# Reading the interface of a minibinder for DsrH

The target is the sulfur relay protein DsrH from Gammaproteobacteria: MTTLHIVRQSAFTTSDFAQCLQTVKDSDCIVFTDDGCYNLTHPCIKQLSVQVELKAIIEHVNARAINLTNTKATTITMNELVALTFQTDRVITWQ

The starting design is a 64-residue minibinder: SEEAEELRELFKKAFEPYIQRAKKSGSRNAPEIEYYFDFLMEAIENGDYDKALDNFLKILDLIN

The predicted pose of the binder on its target:
């Protein structure tokens, strides 16, 4: 079973991503949206297994000027997020 | 726009079976799903993709 985790809030301000980290499994994918994109720069990102796929909405990353150079995250469009939610066995929204 | 039209079609294809199933079964969620679906379509038409995401995720919660 593969779970898609959608994280919309920053670990700098909420515990949502920390709770996601306790739940996420190696086969899962995390998509960062909105202020959740700041999690890519938060130290807790280092707790993730290298197996977990990381994605972020490109428009939200650009709006926040987040540098992806040293991350394994890829960017996706809104259309790609929608497709991903219907391709995944389960979706959890952390908000 | 072409992107908005593609996105609307994607959501229609994805959610129509669930909406019909909920209506047939008499699910209490059917009116609420249709409500958020209407707002989802309106948000896409207006180019408000952040609001579209909000409504999309609400529908997913109701289906699950």
């Amino acid at each position: 079973m593969t779970t898609l985790h959608i994280v919309r809030q920053s670990a700098f301000t909420t515990s949502d991503f920390a709770q996601c980290l306790q739940t996420v499994k190696d086969s899962d994918c995390i998509v960062f949206t909105d202020d959740g994109c700041y999690n890519l720069t938060h130290p807790c990102i280092k707790q993730l297994s290298v197996q977990v796929e990381l994605k972020a909405i490109i428009e939200h990353v650009n709006a926040r000027a987040i540098n992806l150079t040293n991350t394994k995250a890829t960017t996706i469009t809104m259309n790609e997020l929608v497709a991903l939610t219907f391709q995944t066995d389960r979706v959890i929204t952390w908000q | 726009s072409e992107e908005a039209e593609e996105l609307r079609e994607l959501f229609k294809k994805a959610f129509e079976p669930y909406i019909q199933r909920a209506k047939k079964s008499g699910s209490r969620n059917a009116p609420e799903i249709e409500y958020y679906f209407d707002f989802l379509m309106e948000a896409i038409e207006n180019g408000d993709y952040d609001k579209a995401l909000d409504n999309f995720l609400k529908i997913l919660d109701l289906i699950n």

The site combines a target helix bearing Met78, Asn79, Val82, Thr85 and Phe86 with neighboring strands and loops bearing Ile6, Arg8, Thr33 and Asp34. At the start, binder helix 1 lies against that helix, while binder helix 3 spans both regions. All structures and binding effects described here are predicted by computation, not measured.

Each candidate is made from the incumbent, the best design so far, and compared with it. Changed residues always belong to the binder.

## The nonpolar faces of helices 1 and 3

What happens when Glu5, which has no steady target contact, changes to Lys, and Phe11, which rests on target Val82, changes to Tyr?

Predicted binding is reduced. The candidate cannot be placed reliably on the target, so contacts cannot say whether the reversed charge or the added hydroxyl matters.

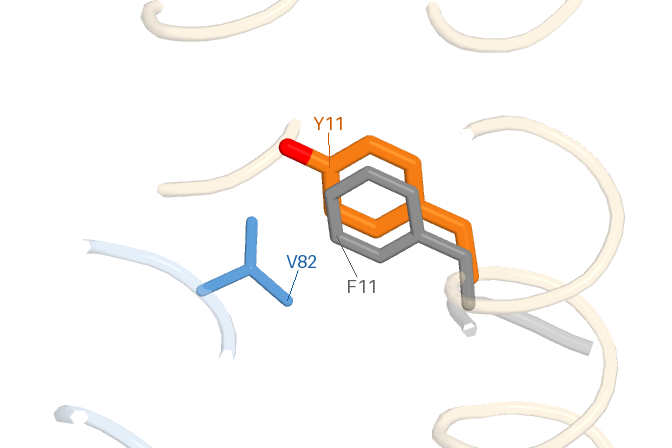
Phe11 to Tyr beside target Val82, with the old side chain gray, the new one orange and the target residue blue. Here and below, any dashes link polar atoms that lie close in one sampled model; the description keeps to bonds found in a majority of the models.

How does the binder fare with Glu3 to Leu, at a position without a regular partner, and Leu53 to Val, against target Thr33 and Met78?

The pair is predicted to be damaging, and the binding arrangement is uncertain. Valine is shorter and less suited to helices than leucine, so it may fill this space poorly.

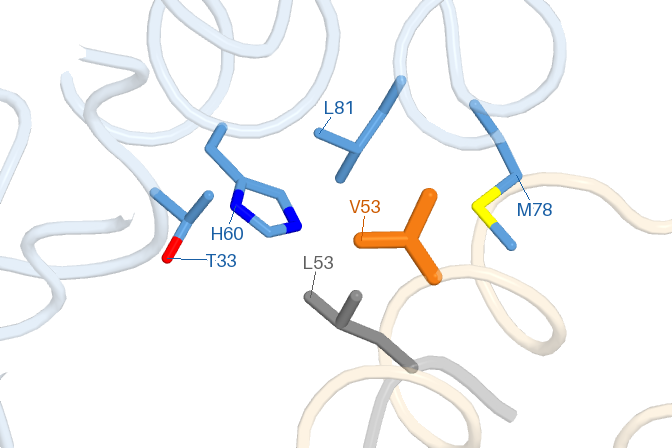
Leu53 to Val among target Thr33, His60, Met78 and Leu81.

Lys13 makes no lasting target contact, while Leu57 lies against target Ile6 and Arg8. What if both change to Ile?

Predicted binding is essentially unchanged, and the starting design stays. No dependable model of the complex emerges, though keeping the size and nonpolar character of position 57 may explain the tolerance.

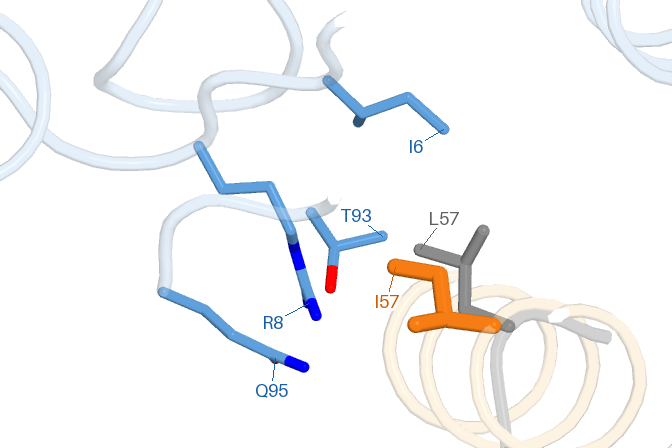
Leu57 to Ile near target Ile6, Arg8, Thr93 and Gln95.

What follows from Phe15 to Trp, at a contact with target Phe86, together with Leu53 to Glu, at the contact with target Thr33 and Met78?

This candidate has reduced predicted binding and no clear placement. Glutamate would bring charge into a nonpolar contact near the acidic target Asp34, although the bulkier tryptophan could also be responsible.

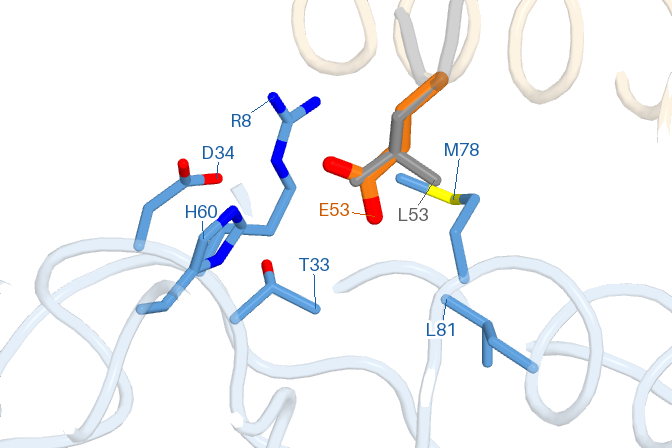
Leu53 to Glu, laid onto the earlier design's pose, near target Thr33, Asp34 and Met78.

Leu7 only grazes target Met78 and Asn79, whereas Leu57 sits against target Ile6 and Arg8. What do Leu7 to His and Leu57 to Asn do?

Together they are predicted to be damaging. Their new contacts are unknown, but both make a nonpolar side chain polar, plausibly weakening the packing.

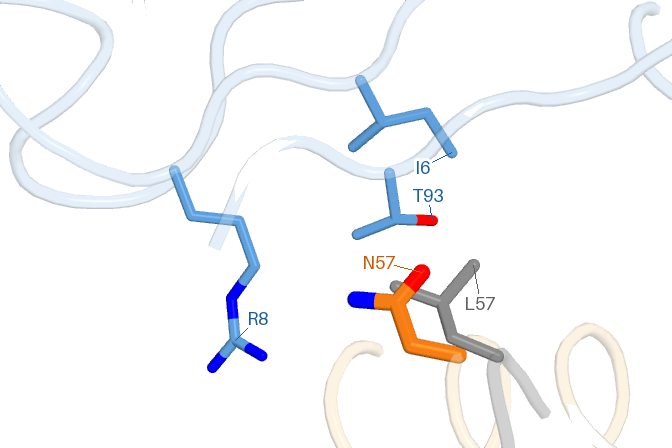
Leu57 to Asn beside target Ile6, Arg8 and Thr93.

What comes of combining Asp48 to Glu, in a loop without steady target contact, Leu53 to Phe, against target Thr33 and Met78, and Phe56 to Leu, against target Val82 and Thr85?

Predicted binding is reduced, with no trustworthy geometry to inspect. The changes preserve charge and nonpolar character, which suggests that shape matters too.

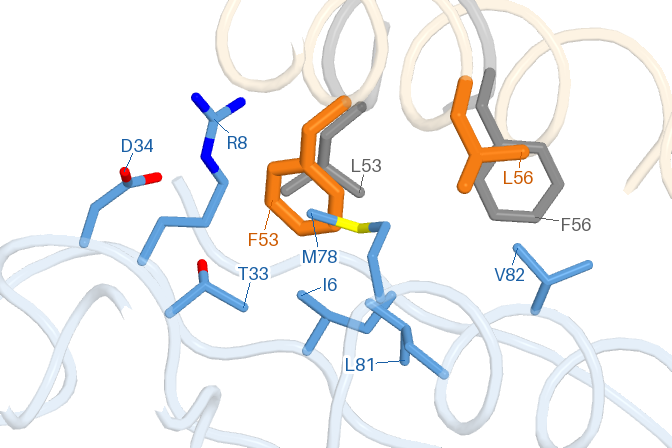
Leu53 to Phe and Phe56 to Leu near target Thr33, Met78, Leu81 and Val82.

Phe11 and Phe56 both touch target Val82, and Phe56 also meets target Thr85. What is the effect of Phe11 to Thr with Phe56 to Val?

The changes are predicted to be tolerated, but are not carried forward. The binder shifts, bringing both smaller side chains against target Phe86. Binder Tyr49 gains target Met78 and Asn79, and binder Leu53 trades target Thr33 for Leu81, while binder Leu10 and Leu57 lose target Val82 and Arg8, respectively. The gains may offset the losses.

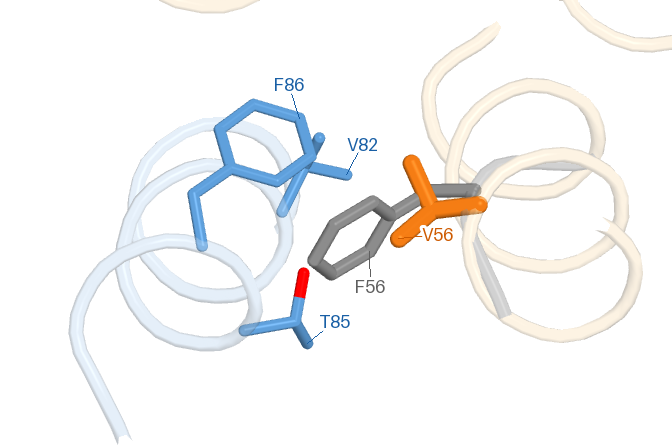
Phe56 to Val near target Val82, Thr85 and Phe86, with the old binder laid onto the new pose.

## Along the length of helix 1

Glu3 and Glu6 lack steady target partners, and Leu7 brushes target Met78 and Asn79. How do Glu3 to Asp, Glu6 to Ile and Leu7 to Val turn out?

The combination is predicted to be damaging and leaves the complex poorly defined. Each new residue favors helices less than the one it replaces, so helix 1 may be less stable.

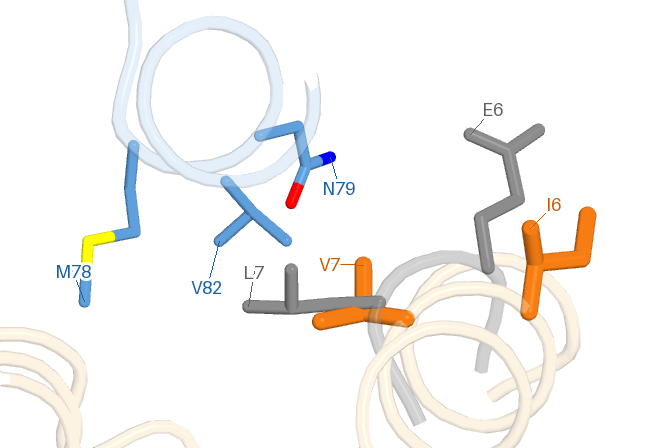
Leu7 to Val and Glu6 to Ile near target Met78, Asn79 and Val82.

What about Glu3 to Arg, Lys13 to Ile and Pro17 to Lys, all at positions with no consistent target contact?

Predicted binding is greatly improved, and this candidate becomes the incumbent. Ile13 and Lys17 settle against target Phe86, with Lys17 also hydrogen bonding to its backbone, while Arg3 skims target Glu59 and Asn79. Binder Glu6 gains a hydrogen bond to target Asn79, and binder Tyr18 one to the backbone of target Thr85. Binder Tyr49 meets target Met78, and binder Phe15 leaves target Phe86.

Removing proline may regularize helix 1 and help it cover the target's aromatic ring. No change can take sole credit, and Ile13 has already appeared in a candidate that brought no gain.

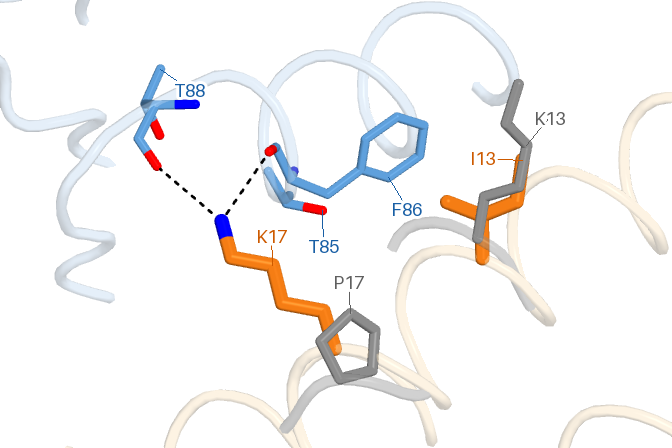
Pro17 to Lys and Lys13 to Ile near target Thr85, Phe86 and Thr88, with the old binder laid onto the new pose.

Ile13 now touches target Phe86, and Tyr18 bonds to the backbone of target Thr85. What results from Ile13 to Trp and Tyr18 to Ser?

They are predicted to be severely damaging. Trp13 still meets target Phe86, but Ser18 scarcely reaches that residue and lacks the tyrosine's bond. Binder Glu6 and Lys17 also lose their hydrogen bonds, despite new packing by binder Phe11 and Phe56. Serine is probably too short, and tryptophan may displace the helix.

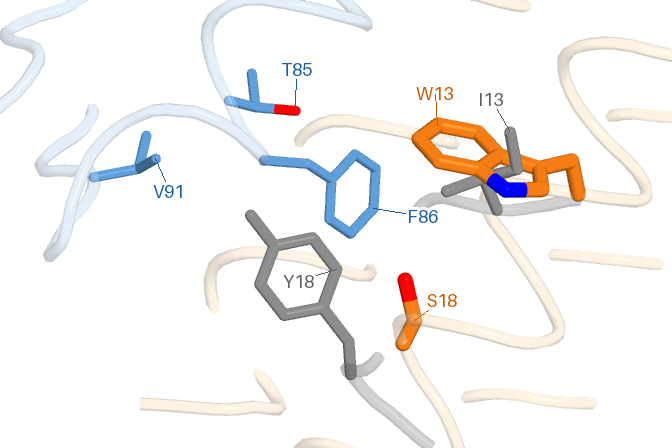
Tyr18 to Ser and Ile13 to Trp near target Thr85, Phe86 and Val91.

## The polar rim and the patch around target Val82

Glu6 hydrogen bonds to target Asn79, and Asp54 forms a salt bridge with target Arg8 while close to the like-charged target Asp34. What do Glu6 to Ser and Asp54 to Gln bring?

Predicted binding is sharply reduced. Ser6 keeps the bond to target Asn79, Gln54 bonds to target Asp34, and binder Asp61 takes up a salt bridge with target Arg8. The original bridge may be worth more than these substitutes, though its loss is not tested alone.

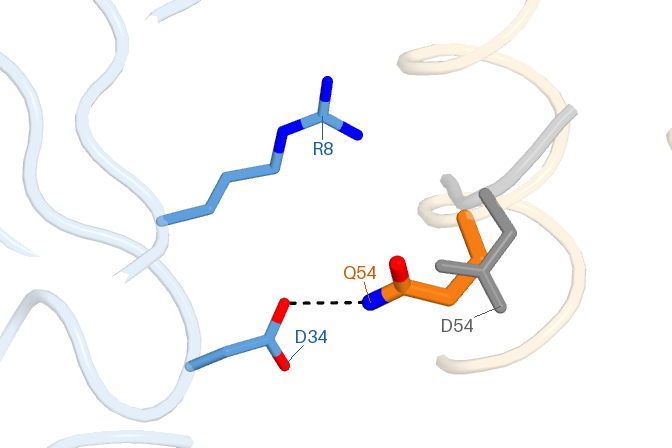
Asp54 to Gln beside target Arg8 and Asp34.

How does the design respond to Phe11 to Trp, against target Val82, and Asn64 to His, at a hydrogen bond to the backbone of target Val91?

This pair is predicted to be highly damaging, and no reliable arrangement is found. The larger ring may crowd the interface, or histidine may fail to anchor the binder's end.

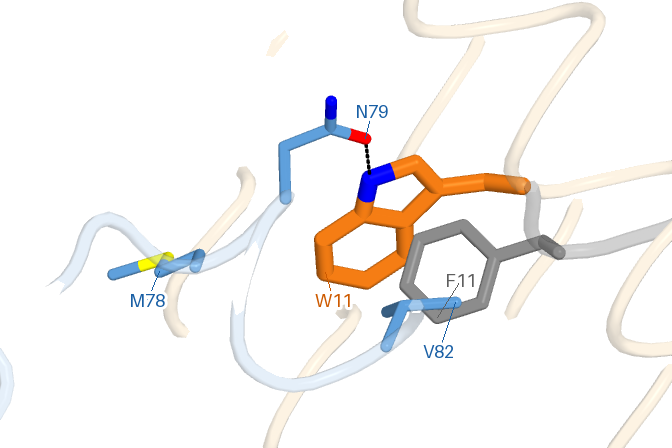
Phe11 to Trp near target Met78, Asn79 and Val82.

What if Phe11 to Tyr, at the same contact with target Val82, accompanies Lys58 to Glu, where there is no stable target contact?

The combination is predicted to be strongly advantageous, and both changes are carried forward. Tyr11 stays on target Val82, Glu58 lightly touches target Gln95, and binder Leu7 loses target Met78. These contacts do little to explain the gain. Tyr11 also appears in the first, damaging candidate, so the accompanying change or the surrounding design seems to matter.

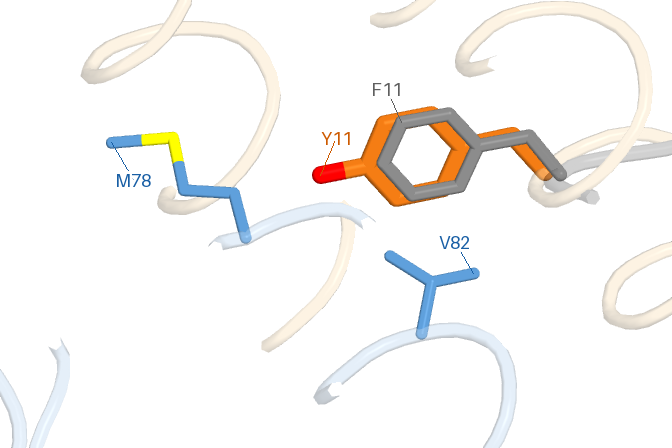
Phe11 to Tyr beside target Met78 and Val82.

## Outlying positions and the contacting helices

Neither Arg28, in a loop, nor Phe39, in helix 2, steadily touches the target. What happens with Arg28 to Lys and Phe39 to Asp?

Predicted binding is reduced. Neither new residue engages the target, so the cause may be indirect: exchanging an aromatic ring for a short, charged side chain could unsettle the binder's fold.

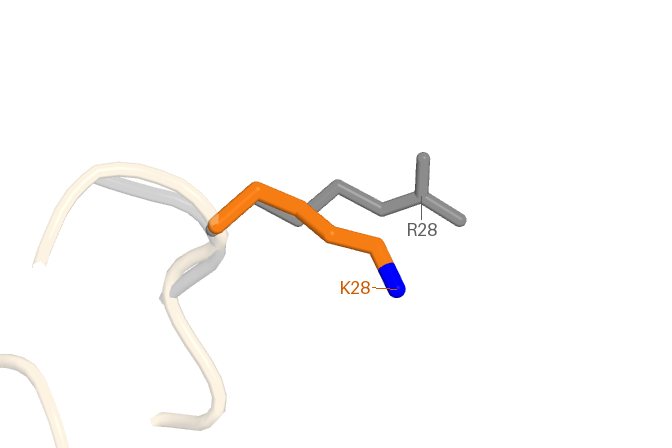
Arg28 to Lys, with no target residue close enough to draw.

Leu7 now rests on target Asn79, and Leu10 spans target Asn79, Val82 and Phe86. Where do Leu7 to His and Leu10 to Lys lead?

They are predicted to be very damaging, leaving the binder's position unresolved. A likely cost is burying lysine's charge against valine and phenylalanine, though histidine may contribute.

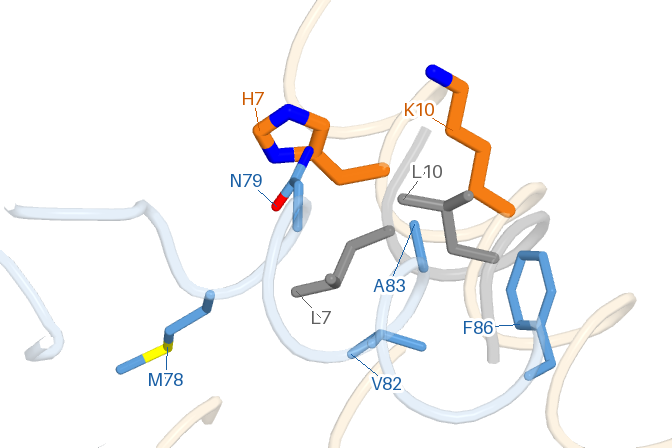
Leu10 to Lys and Leu7 to His, laid onto the earlier design's pose, near target Asn79, Val82 and Phe86.

Lys17 lies against target Phe86 and bonds to its backbone, while Asp50 bonds to target His60 near the like-charged target Asp34. What is the effect of Lys17 to Phe and Asp50 to Thr?

Predicted binding is greatly reduced, and the new contacts cannot be assigned. Phenylalanine's side chain cannot donate lysine's hydrogen bond, and threonine may miss the histidine, so either loss could matter.

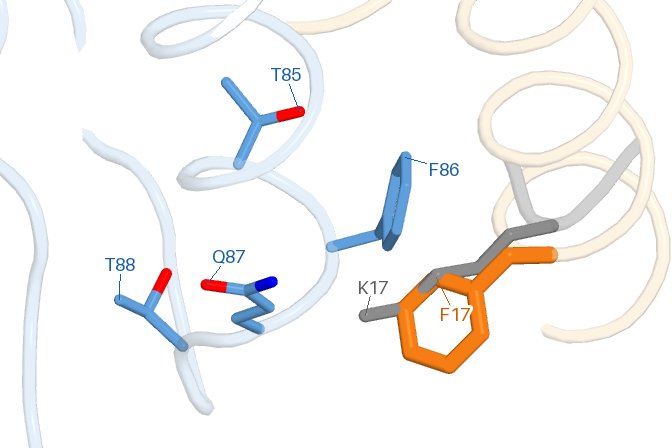
Lys17 to Phe near target Thr85, Phe86, Gln87 and Thr88.

How do Ala4 to Glu and Arg28 to Lys fare, given that neither old residue has a regular target partner?

Predicted binding is improved, giving a new incumbent. Neither position gains a steady contact, but the backbone of binder Arg3 now hydrogen bonds to target Asn79, perhaps through a small adjustment of helix 1. Lys28 being acceptable here points toward Asp39 as the earlier liability.

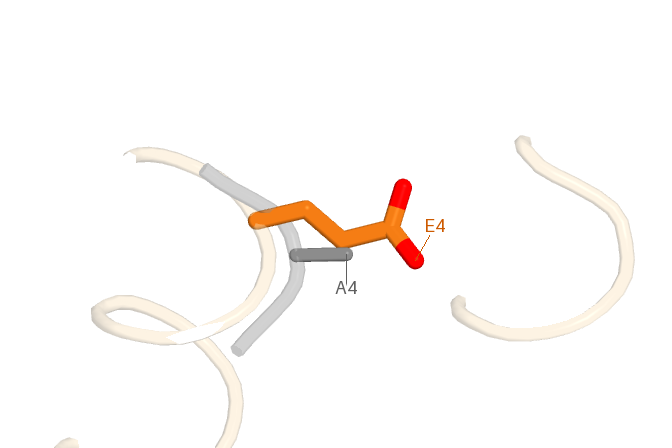
Ala4 to Glu, with no target residue near enough to show.

What follows when Leu7 to His, against target Asn79, is paired with Leu10 to Ile, against target Asn79, Val82 and Phe86?

The changes are predicted to be severely damaging. His7 touches and hydrogen bonds to target Asn79, and Ile10 keeps leucine's partners while adding target Ala83. However, binder Arg3 and Glu6 lose their bonds to target Asn79, and binder Tyr49 leaves target Met78. Histidine may compete for the asparagine, or isoleucine's branching may alter the fit. Every candidate containing His7 fares worse, though always with another change present.

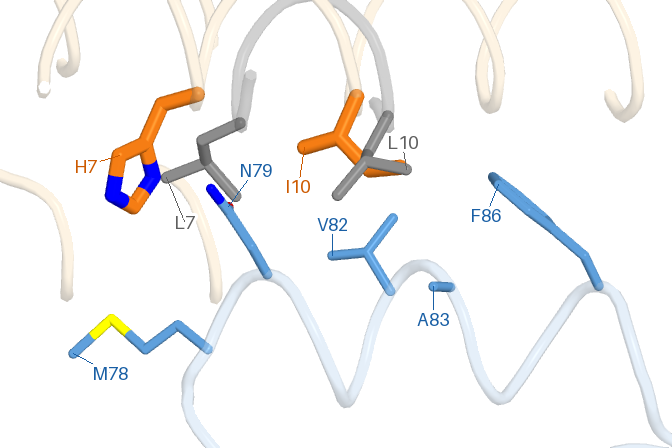
Leu10 to Ile and Leu7 to His near target Asn79, Val82, Ala83 and Phe86.

Ala30 in helix 2 has no persistent target contact, and Leu57 meets target Ile6 and Arg8. What if each changes to Ile?

Predicted binding is about unchanged, so the incumbent stays. Ile30 remains without a partner, while Ile57 keeps target Arg8 and exchanges target Ile6 for Thr93. Binder Tyr18 and Leu53 add packing with target Thr85 and Leu81, respectively. Position 57 again seems to accept either isomer.

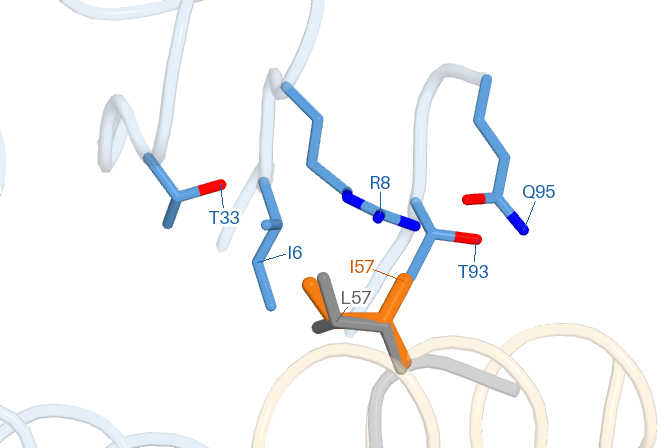
Leu57 to Ile among target Ile6, Arg8, Thr33, Thr93 and Gln95.

## The whole interface

The best design carries Glu3 to Arg, Ala4 to Glu, Phe11 to Tyr, Lys13 to Ile, Pro17 to Lys, Arg28 to Lys and Lys58 to Glu. Its predicted binding is greatly improved over the start, and its interface is modelled with confidence.

Its sequence is: SEREEELRELYKIAFEKYIQRAKKSGSKNAPEIEYYFDFLMEAIENGDYDKALDNFLEILDLIN

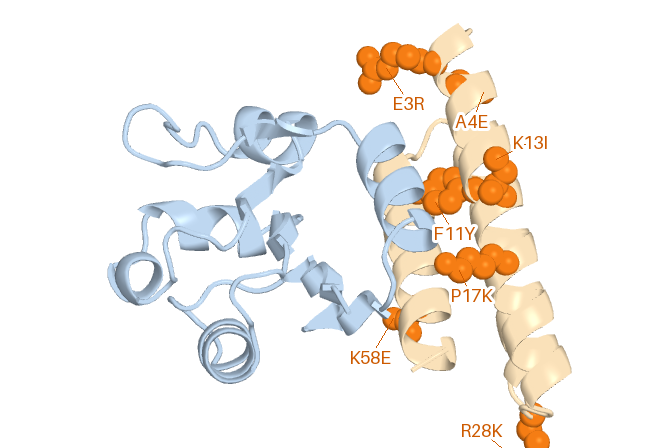
The final complex, with the target pale blue, the binder pale orange and side chains that differ from the start as orange spheres.

The predictions favor nonpolar cover for target Val82 and Phe86, supplied by binder Leu10, Tyr11, Ile13, Ala14 and Phe56. Alongside these, binder Leu7 meets target Asn79, binder Tyr49 meets target Met78, and binder Leu60 meets target Thr93. Leu or Ile suits binder position 57, beside target Arg8.

Around that center they favor polar partners. Binder Glu6 and the Arg3 backbone bond to target Asn79, while the long side chains of binder Lys17 and Tyr18 reach the target backbone at Phe86 and Thr85. Binder Asp50 pairs with target His60, binder Asp54 with target Arg8, binder Asp61 with target Thr93 and Gln95, and binder Asn64 with the backbone of target Val91.

Because changes come in groups, warnings about single positions remain inferences. The predictions disfavor candidates that replace binder Leu7, Leu10 or Leu53, put Trp at 11 or 13, introduce Asp at 39 or Asn at 57, or give up the polar contacts at 17, 18, 50, 54 or 64. They favor keeping the nonpolar center and its hydrogen-bonded rim intact together over adding contacts at the expense of either.